# Designing a minibinder for a phage gp6-like head-tail connector protein

The target is a phage gp6-like head-tail connector protein from Eubacteriales.

Target sequence: MTAAGRAAEADERLAACKKYMKVDYDEDDELIAGLMQANDAYLSGAGVRREINPAQHDLIVQAMTLQMYDARGADTPQQALETVPPVVRQMLNQLKLRCNYGGADDGGTSG

Starting binder sequence: SGALIERILSYIPDPKDREIFLSFLKNPDFRQKVVENLGNAPEPEFALRVAMLKLYIAKVRRQQ

Predicted structure:
Amino acid sequence: MTAAGRAAEADERLAACKKYMKVDYDEDDELIAGLMQANDAYLSGAGVRREINPAQHDLIVQAMTLQMYDARGADTPQQALETVPPVVRQMLNQLKLRCNYGGADDGGTSG
Amino acid sequence: SGALIERILSYIPDPKDREIFLSFLKNPDFRQKVVENLGNAPEPEFALRVAMLKLYIAKVRRQQ
């Protein structure tokens, strides 16, 4: 897939996620995209391959992204770093099991 | 922990957001929380926690 194709797909995924979340403004687009990327990395690290069922994968990413976005009510930056919504806690626990099992280096995420 | 700060900044491309993040580093309690929560975090956890911080930065920016 070309860089232009990846950008177009990312824009479509963002628009679908915003529709799922009922966000009808653009000011949080970069933030929502960042949450989606983090959730993509989580699922990849958990062994979920998007190409097997893209629609189901993206629905899961949308649901996870909404839960994180709804938790944005931190009062301090320290709180923001410490806040672990339930879905994020589940993701972190699963990641710890993956790392202990071996093969933790997933080249498909930022690094 | 200059390397840790640079890694965080790689997730924050917007110069105005970077300025806000750097202002938080003036608080020693925040610096300690950065080390505690991000210093040894695996990449997916690191990305998620920085994403939560970026949501907070967006809130600060709206109040300006």

All structures and binding effects described here are computed predictions rather than measurements.

## Round 1: L48E/M52E/K59R

L48E/M52E/K59R is predicted to bind far more weakly than the starting design, the first parent sequence. In the parent, binder L48 rests against target A38, M68, V88 and M91, while M52 meets target M68, A71 and P85. Binder K59 hydrogen-bonds to the backbone of target A74. The variant cannot be placed reliably, but burying glutamates in this nonpolar patch is probably costly.

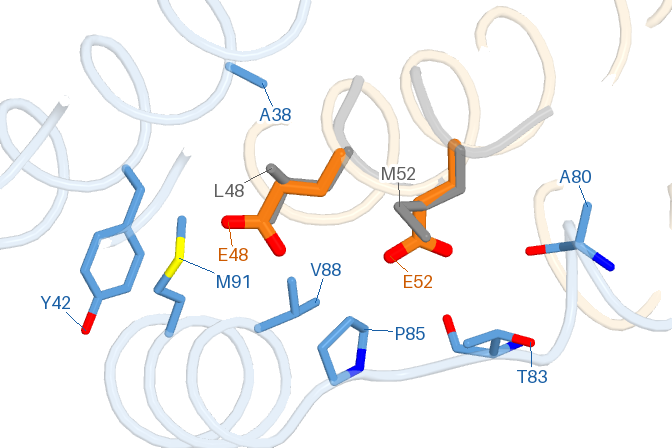
M52E and L48E overlaid on the parent's pose near target A38, P85, V88 and M91, with old side chains gray, new ones orange and target residues blue. Dashes in these pictures mark polar contacts in a single prediction; the description keeps to bonds found in a majority of the models.

## Round 2: E45R/A58Y

E45R/A58Y underperforms badly in silico. Binder E45 originally lies against target L92, and A58 grazes target D28 and L31. Charge reversal or the bulky tyrosine could be responsible; without a dependable model of the complex, the cause stays open.

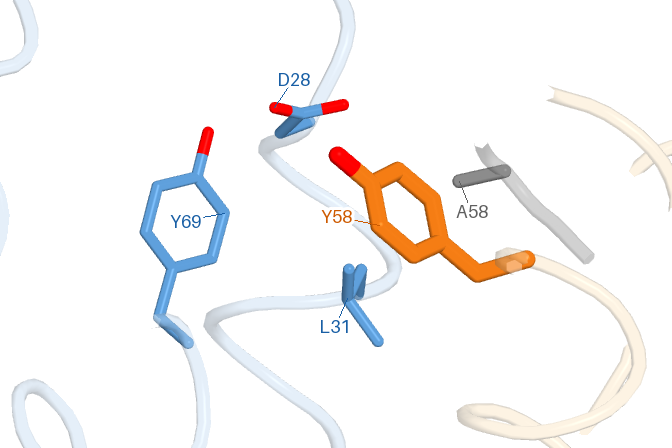
A58Y beside target D28, L31 and Y69.

## Round 3: Y11D/E43N/L55F

Y11D/E43N/L55F is expected to reduce affinity sharply. Binder Y11 and E43 have no consistent target partners in the parent, whereas L55 nestles among target L31, L35, Y69 and R72. A rigid phenyl ring may fit poorly there, though the variant's placement is uncertain and the other mutations could contribute.

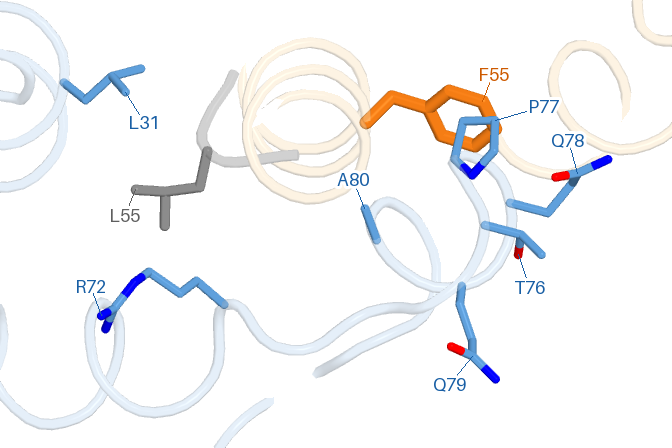
L55F superimposed on the parent's pose, with target L31, R72 and T76 to A80.

## Round 4: Y56L/R62L

With Y56L/R62L, predicted binding is greatly reduced. Binder Y56 spreads across target A74 to P77 and A80, hydrogen-bonding to the D75 backbone, and R62 forms a salt bridge with target D28. Leucine can supply neither polar interaction, which may explain why no convincing complex emerges.

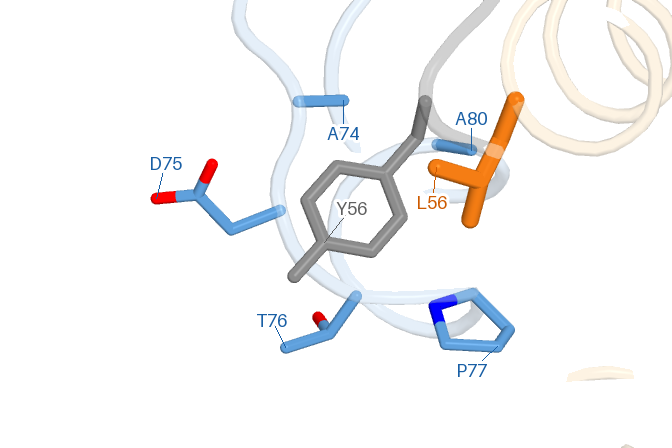
Y56L next to target A74, D75, T76, P77 and A80.

## Round 5: P44G/K54L

P44G/K54L is predicted to bind more tightly and becomes the parent sequence. Binder position 44 trades contact with target L95 for a light touch on A41 and Y42. Position 54 still reaches target L31, though only faintly. Elsewhere, binder E45 leaves target L92, but A47 gains target A38, L55 gains target M68, and R49 hydrogen-bonds to the target E82 backbone. The benefit may therefore come from helix 4 settling differently.

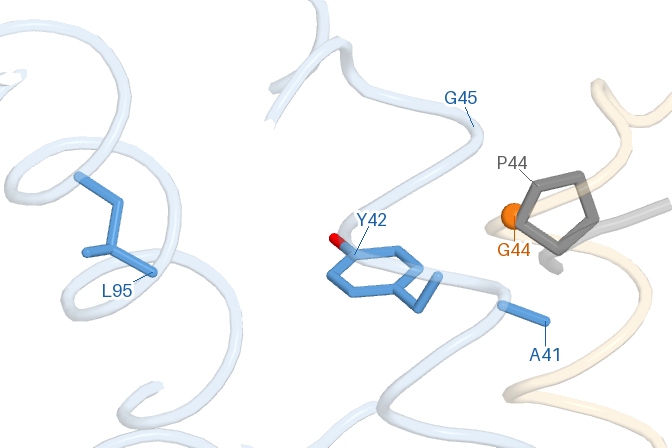
P44G with target A41, Y42, G45 and L95.

## Round 6: G44P/A51N/L55M

G44P/A51N/L55M is predicted to be highly damaging. The restored proline meets target Y42. Binder A51 only skims target L35, A38 and M68, whereas N51 presses a polar amide against M68. Binder M55 keeps target L35, M68 and R72 but loses L31, and binder A47 loses target A38. Poorer nonpolar packing is a plausible cause, although no mutation is tested alone.

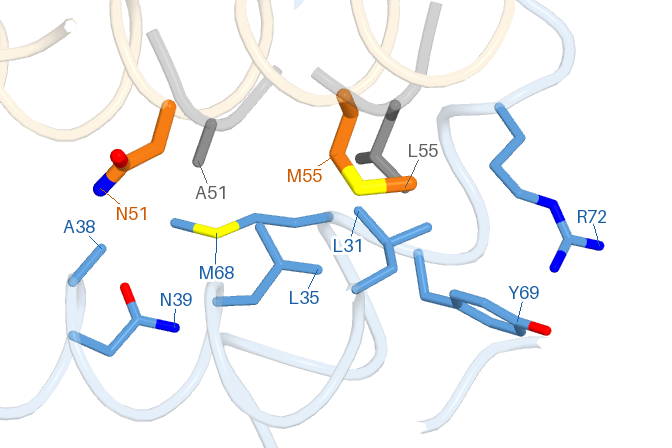
L55M and A51N among target L31, L35, A38, M68 and R72.

## Round 7: F24M/A41V

F24M/A41V outperforms the parent in silico and is carried forward. Binder M24 contacts target P77, as phenylalanine did, and loop position 41 stays clear of the target. Helix 1 now joins in, with binder Y11 against target Q37 and A38, and nearby P13 reaches target E30. These additions may outweigh lost contacts, including binder L48 with target M68 and L53 with target P77.

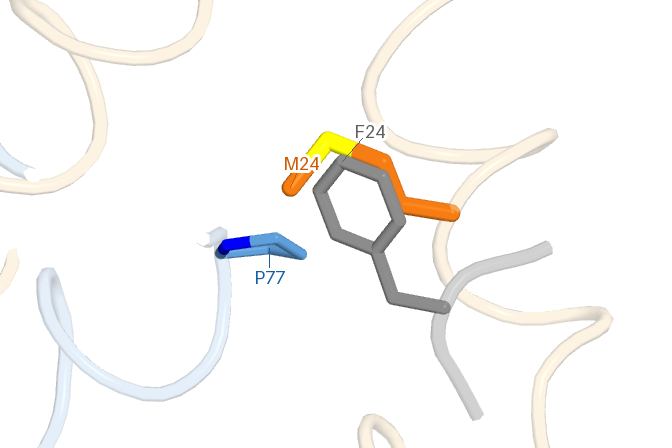
F24M beside target P77.

## Round 8: L38Y/L53I

Predicted binding falls steeply with L38Y/L53I. Both binder positions touch target L81 before and after, so their own contacts explain little. The altered shapes may shift the binder's helices, since Y11, P13 and K33 lose their packing against target A38, E30 and E82, respectively.

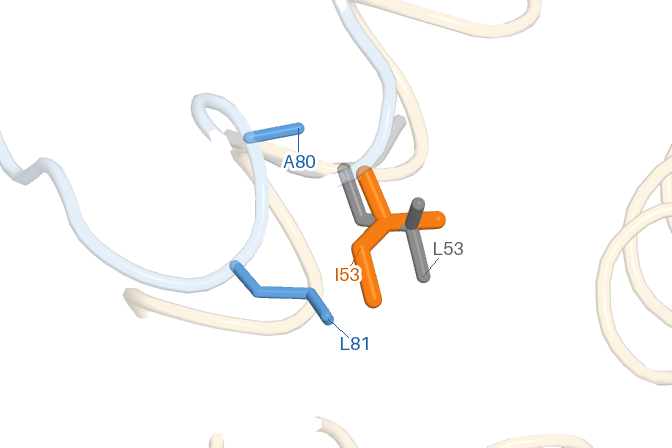
L53I near target A80 and L81.

## Round 9: E45G/K59E

E45G/K59E is expected to reduce affinity severely. In the current parent, binder E45 pairs with target R89, and K59 pairs with target D75 while bonding to the A74 backbone. Glycine removes the first charge, and glutamate would put an acid beside an acid. Both look unfavorable, though the variant yields no trustworthy arrangement to inspect.

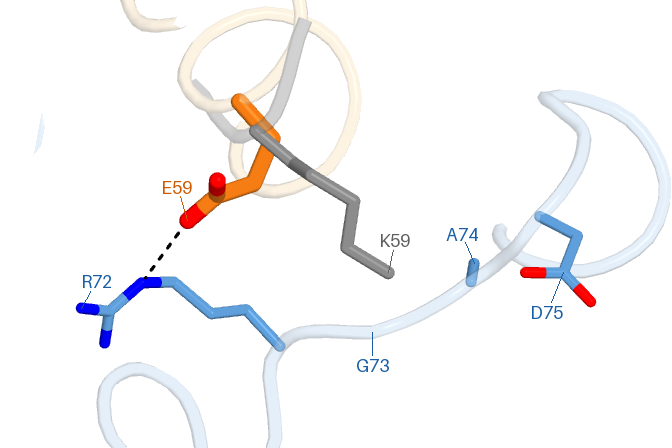
K59E alongside target R72, G73, A74 and D75.

## Round 10: L22F/S23E/D29N

L22F/S23E/D29N is predicted to be advantageous and becomes the new parent. Binder positions 22 and 23 have no lasting target contact either way, and N29 brushes target Q78 just as aspartate did. Some interactions even disappear, including binder R61's salt bridge to target D28. The contacts do not explain this gain.

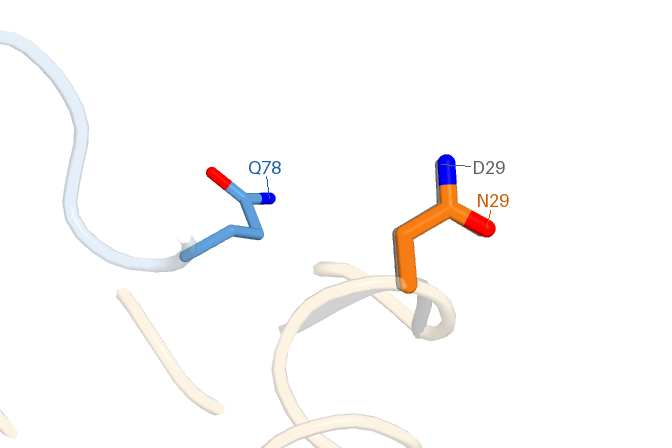
D29N next to target Q78.

## Round 11: E43I/L54Q

E43I/L54Q is predicted to bind much more weakly. Binder position 43 loses its slight contact with target A41. Binder L54 sits against target G34, where the lack of a side chain leaves room for a nonpolar partner; Q54 only grazes G34 and L31. Binder Y11 also loses target Q37, and A51 loses target M68, suggesting a looser fit.

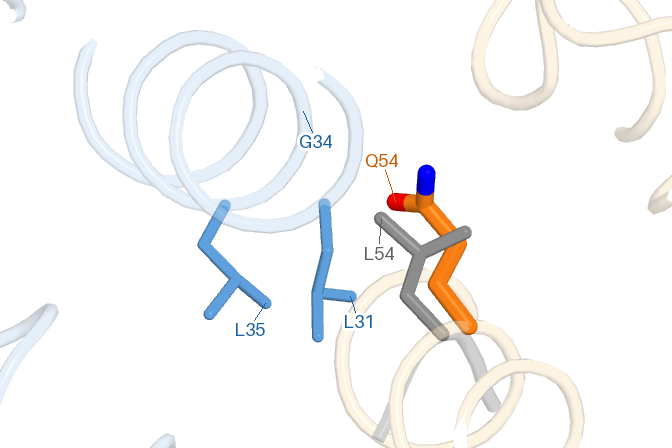
L54Q with target L31, G34 and L35.

## Round 12: Y11L/K59I

Y11L/K59I underperforms by a wide margin in silico. Binder L11 lacks tyrosine's contacts with target Q37 and A38. Binder I59 leans on target R72 but cannot reproduce lysine's salt bridge to D75 or its hydrogen bond to A74. Either loss could matter, and new nonpolar contacts elsewhere apparently fail to compensate.

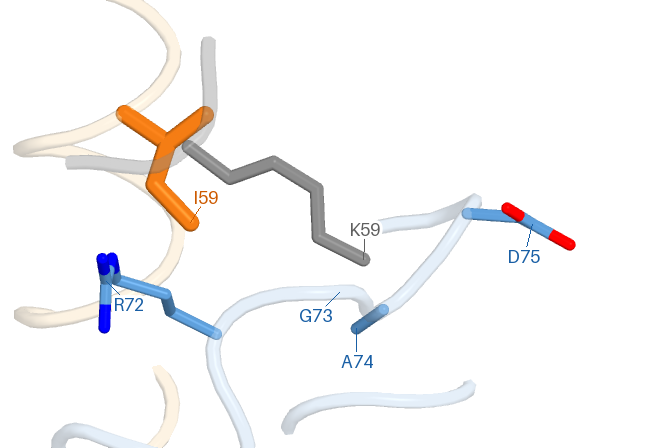
K59I beside target R72, G73, A74 and D75.

## Round 13: L48M/R49I/L54D

For L48M/R49I/L54D, predicted binding is strongly reduced. Binder position 48 exchanges target Y42 and L92 for a broader patch that includes Y42, M68, V84 and V88. However, I49 merely rests on target L81, giving up arginine's hydrogen bonds to the L81 and E82 backbone. Binder D54 swaps target G34 for the nonpolar L31, an awkward neighbor for a charge. These costs may outweigh the extra packing.

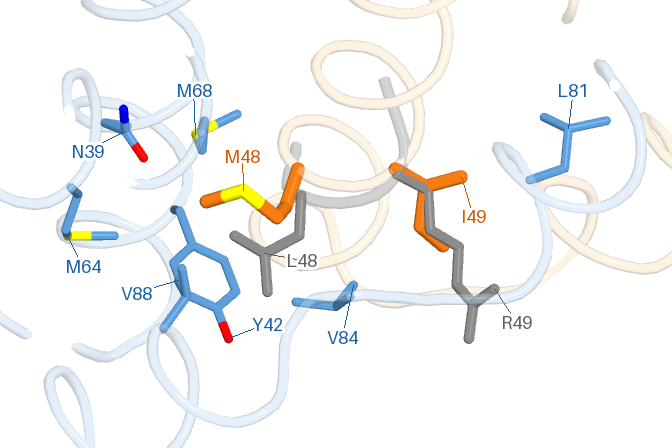
L48M and R49I among target Y42, M68, L81, V84 and V88.

## Round 14: L54F/R62E

L54F/R62E is predicted to be very damaging. Phenylalanine may crowd target G34, where binder L54 sits, while E62 would turn the attraction to target D28 into repulsion. Both explanations are tentative because the variant's binding position is unresolved.

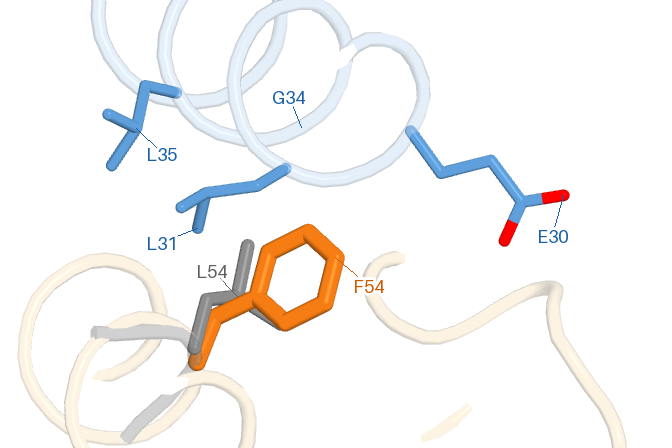
L54F near target E30, L31, G34 and L35.

## Round 15: S10Q

S10Q is expected to reduce affinity. Serine and glutamine both make only glancing contact with target Q37, and binder F30 gains target Q78. Nothing in these contacts accounts for the decline.

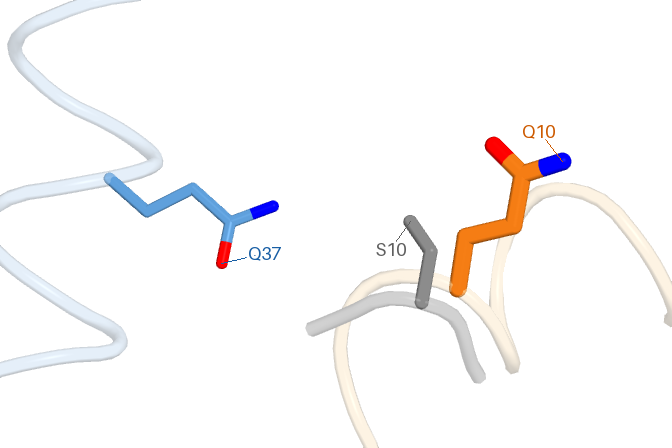
S10Q beside target Q37.

## Round 16: R62A

R62A is predicted to bind far more weakly. Alanine abolishes the salt bridge to target D28 and finds no replacement partner; binder D14 and A51 also lose their links to target E30 and M68. This single mutation isolates the value of R62. Its charge pair probably anchors the end of helix 4, consistent with the leucine and glutamate variants in rounds 4 and 14.

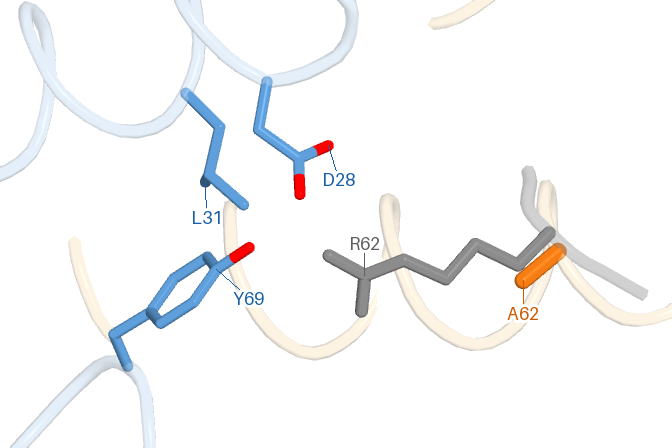
R62A with target D28, L31 and Y69.

## Round 17: F30L

Predicted binding is improved by F30L, which passes into the parent sequence. Binder L30 keeps target P77 and L81 and adds Q78. Binder M24 and K33 now reach target L81, and L54 reaches target L35, although L38 loses target L81 and N37 loses target E82. The smaller side chain plausibly lets its neighbors close around L81.

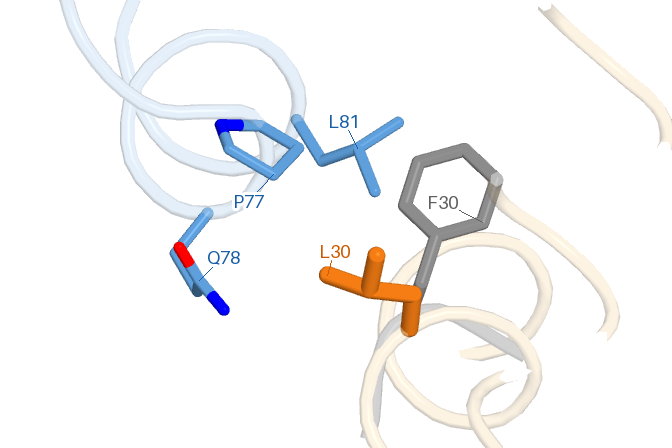
F30L against target P77, Q78 and L81.

## Round 18: M52H/L55Y

M52H/L55Y underperforms markedly in silico. In the parent, binder M52 contacts target M68, V84 and P85, and L55 contacts target L35 and M68. The variant docks differently: H52 moves to target T76 and P77 and hydrogen-bonds to Q78, while Y55 hydrogen-bonds to target N39. These more polar rings probably fit the original nonpolar surface poorly.

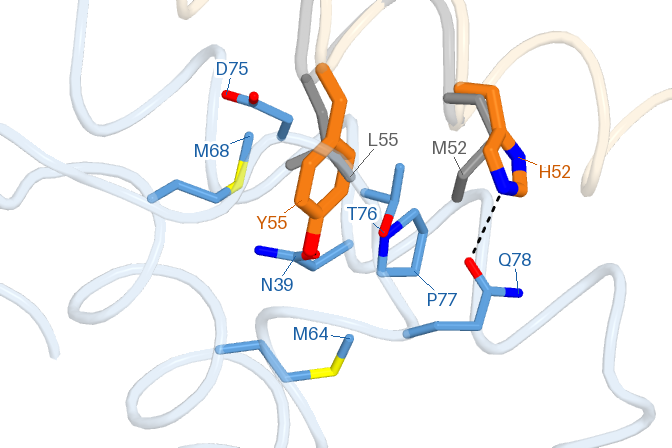
L55Y and M52H with the parent overlaid on the variant's pose, near target N39, M68, T76, P77 and Q78.

## Round 19: N37E

N37E is predicted to bind more weakly. Binder E37 retains target L81 but also meets E82, bringing like charges together. Binder M24 and L30 lose target L81, and K33 loses target Q78, so repulsion may be loosening this cluster.

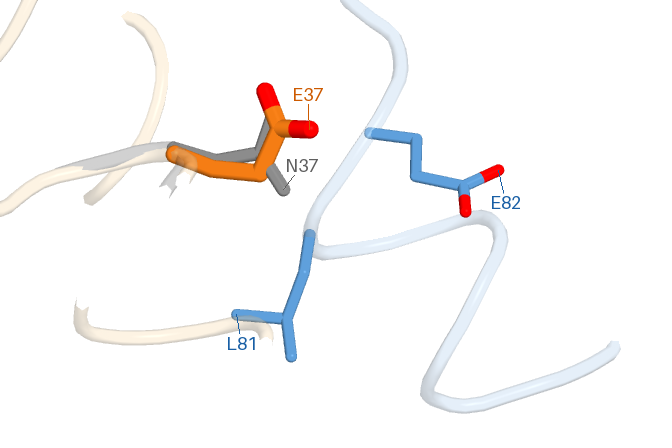
N37E next to target L81 and E82.

## The final design

The best design is the round 17 variant, carrying L22F/S23E/F24M/D29N/F30L/A41V/P44G/K54L. It is predicted to bind far more tightly than the starting design, with a confidently modelled interface.

Final binder sequence: SGALIERILSYIPDPKDREIFFEMLKNPNLRQKVVENLGNVPEGEFALRVAMLLLYIAKVRRQQ

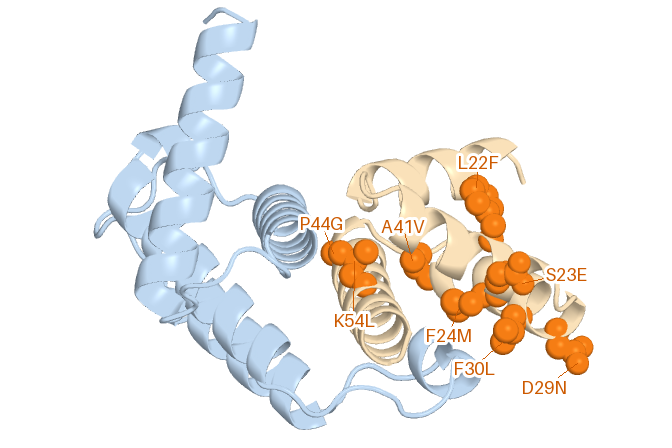
The final complex, with the target pale blue, the binder pale orange and side chains that differ from the start as orange spheres.

## What this target wants from a binder

The predictions favor a nonpolar face on binder helix 4. Small A47 and A51 fit against target A38 and M68, while L48, M52, L54 and L55 cover target G34, L35, Y42, M68, V84 and P85. Variants placing acids, amides or aromatic rings on this face all fare poorly, though always with several mutations at once.

Around target P77 and L81, the models favor flexible nonpolar side chains at binder positions 24 and 30, with direct evidence for leucine over phenylalanine at 30. Tyrosines suit the flanks, with binder Y56 against target A74, T76, P77 and A80, and Y11 against target Q37 and A38.

Matched charges surround this core. The best supported is binder R62 with target D28. Binder K59 pairs with target D75, K33 with target E82, and E45 with target R89, while R49 bonds to the backbone of target L81 and E82. The predictions favor keeping these interactions, retaining serine over glutamine at binder position 10, and avoiding an acid at binder position 37, beside target E82.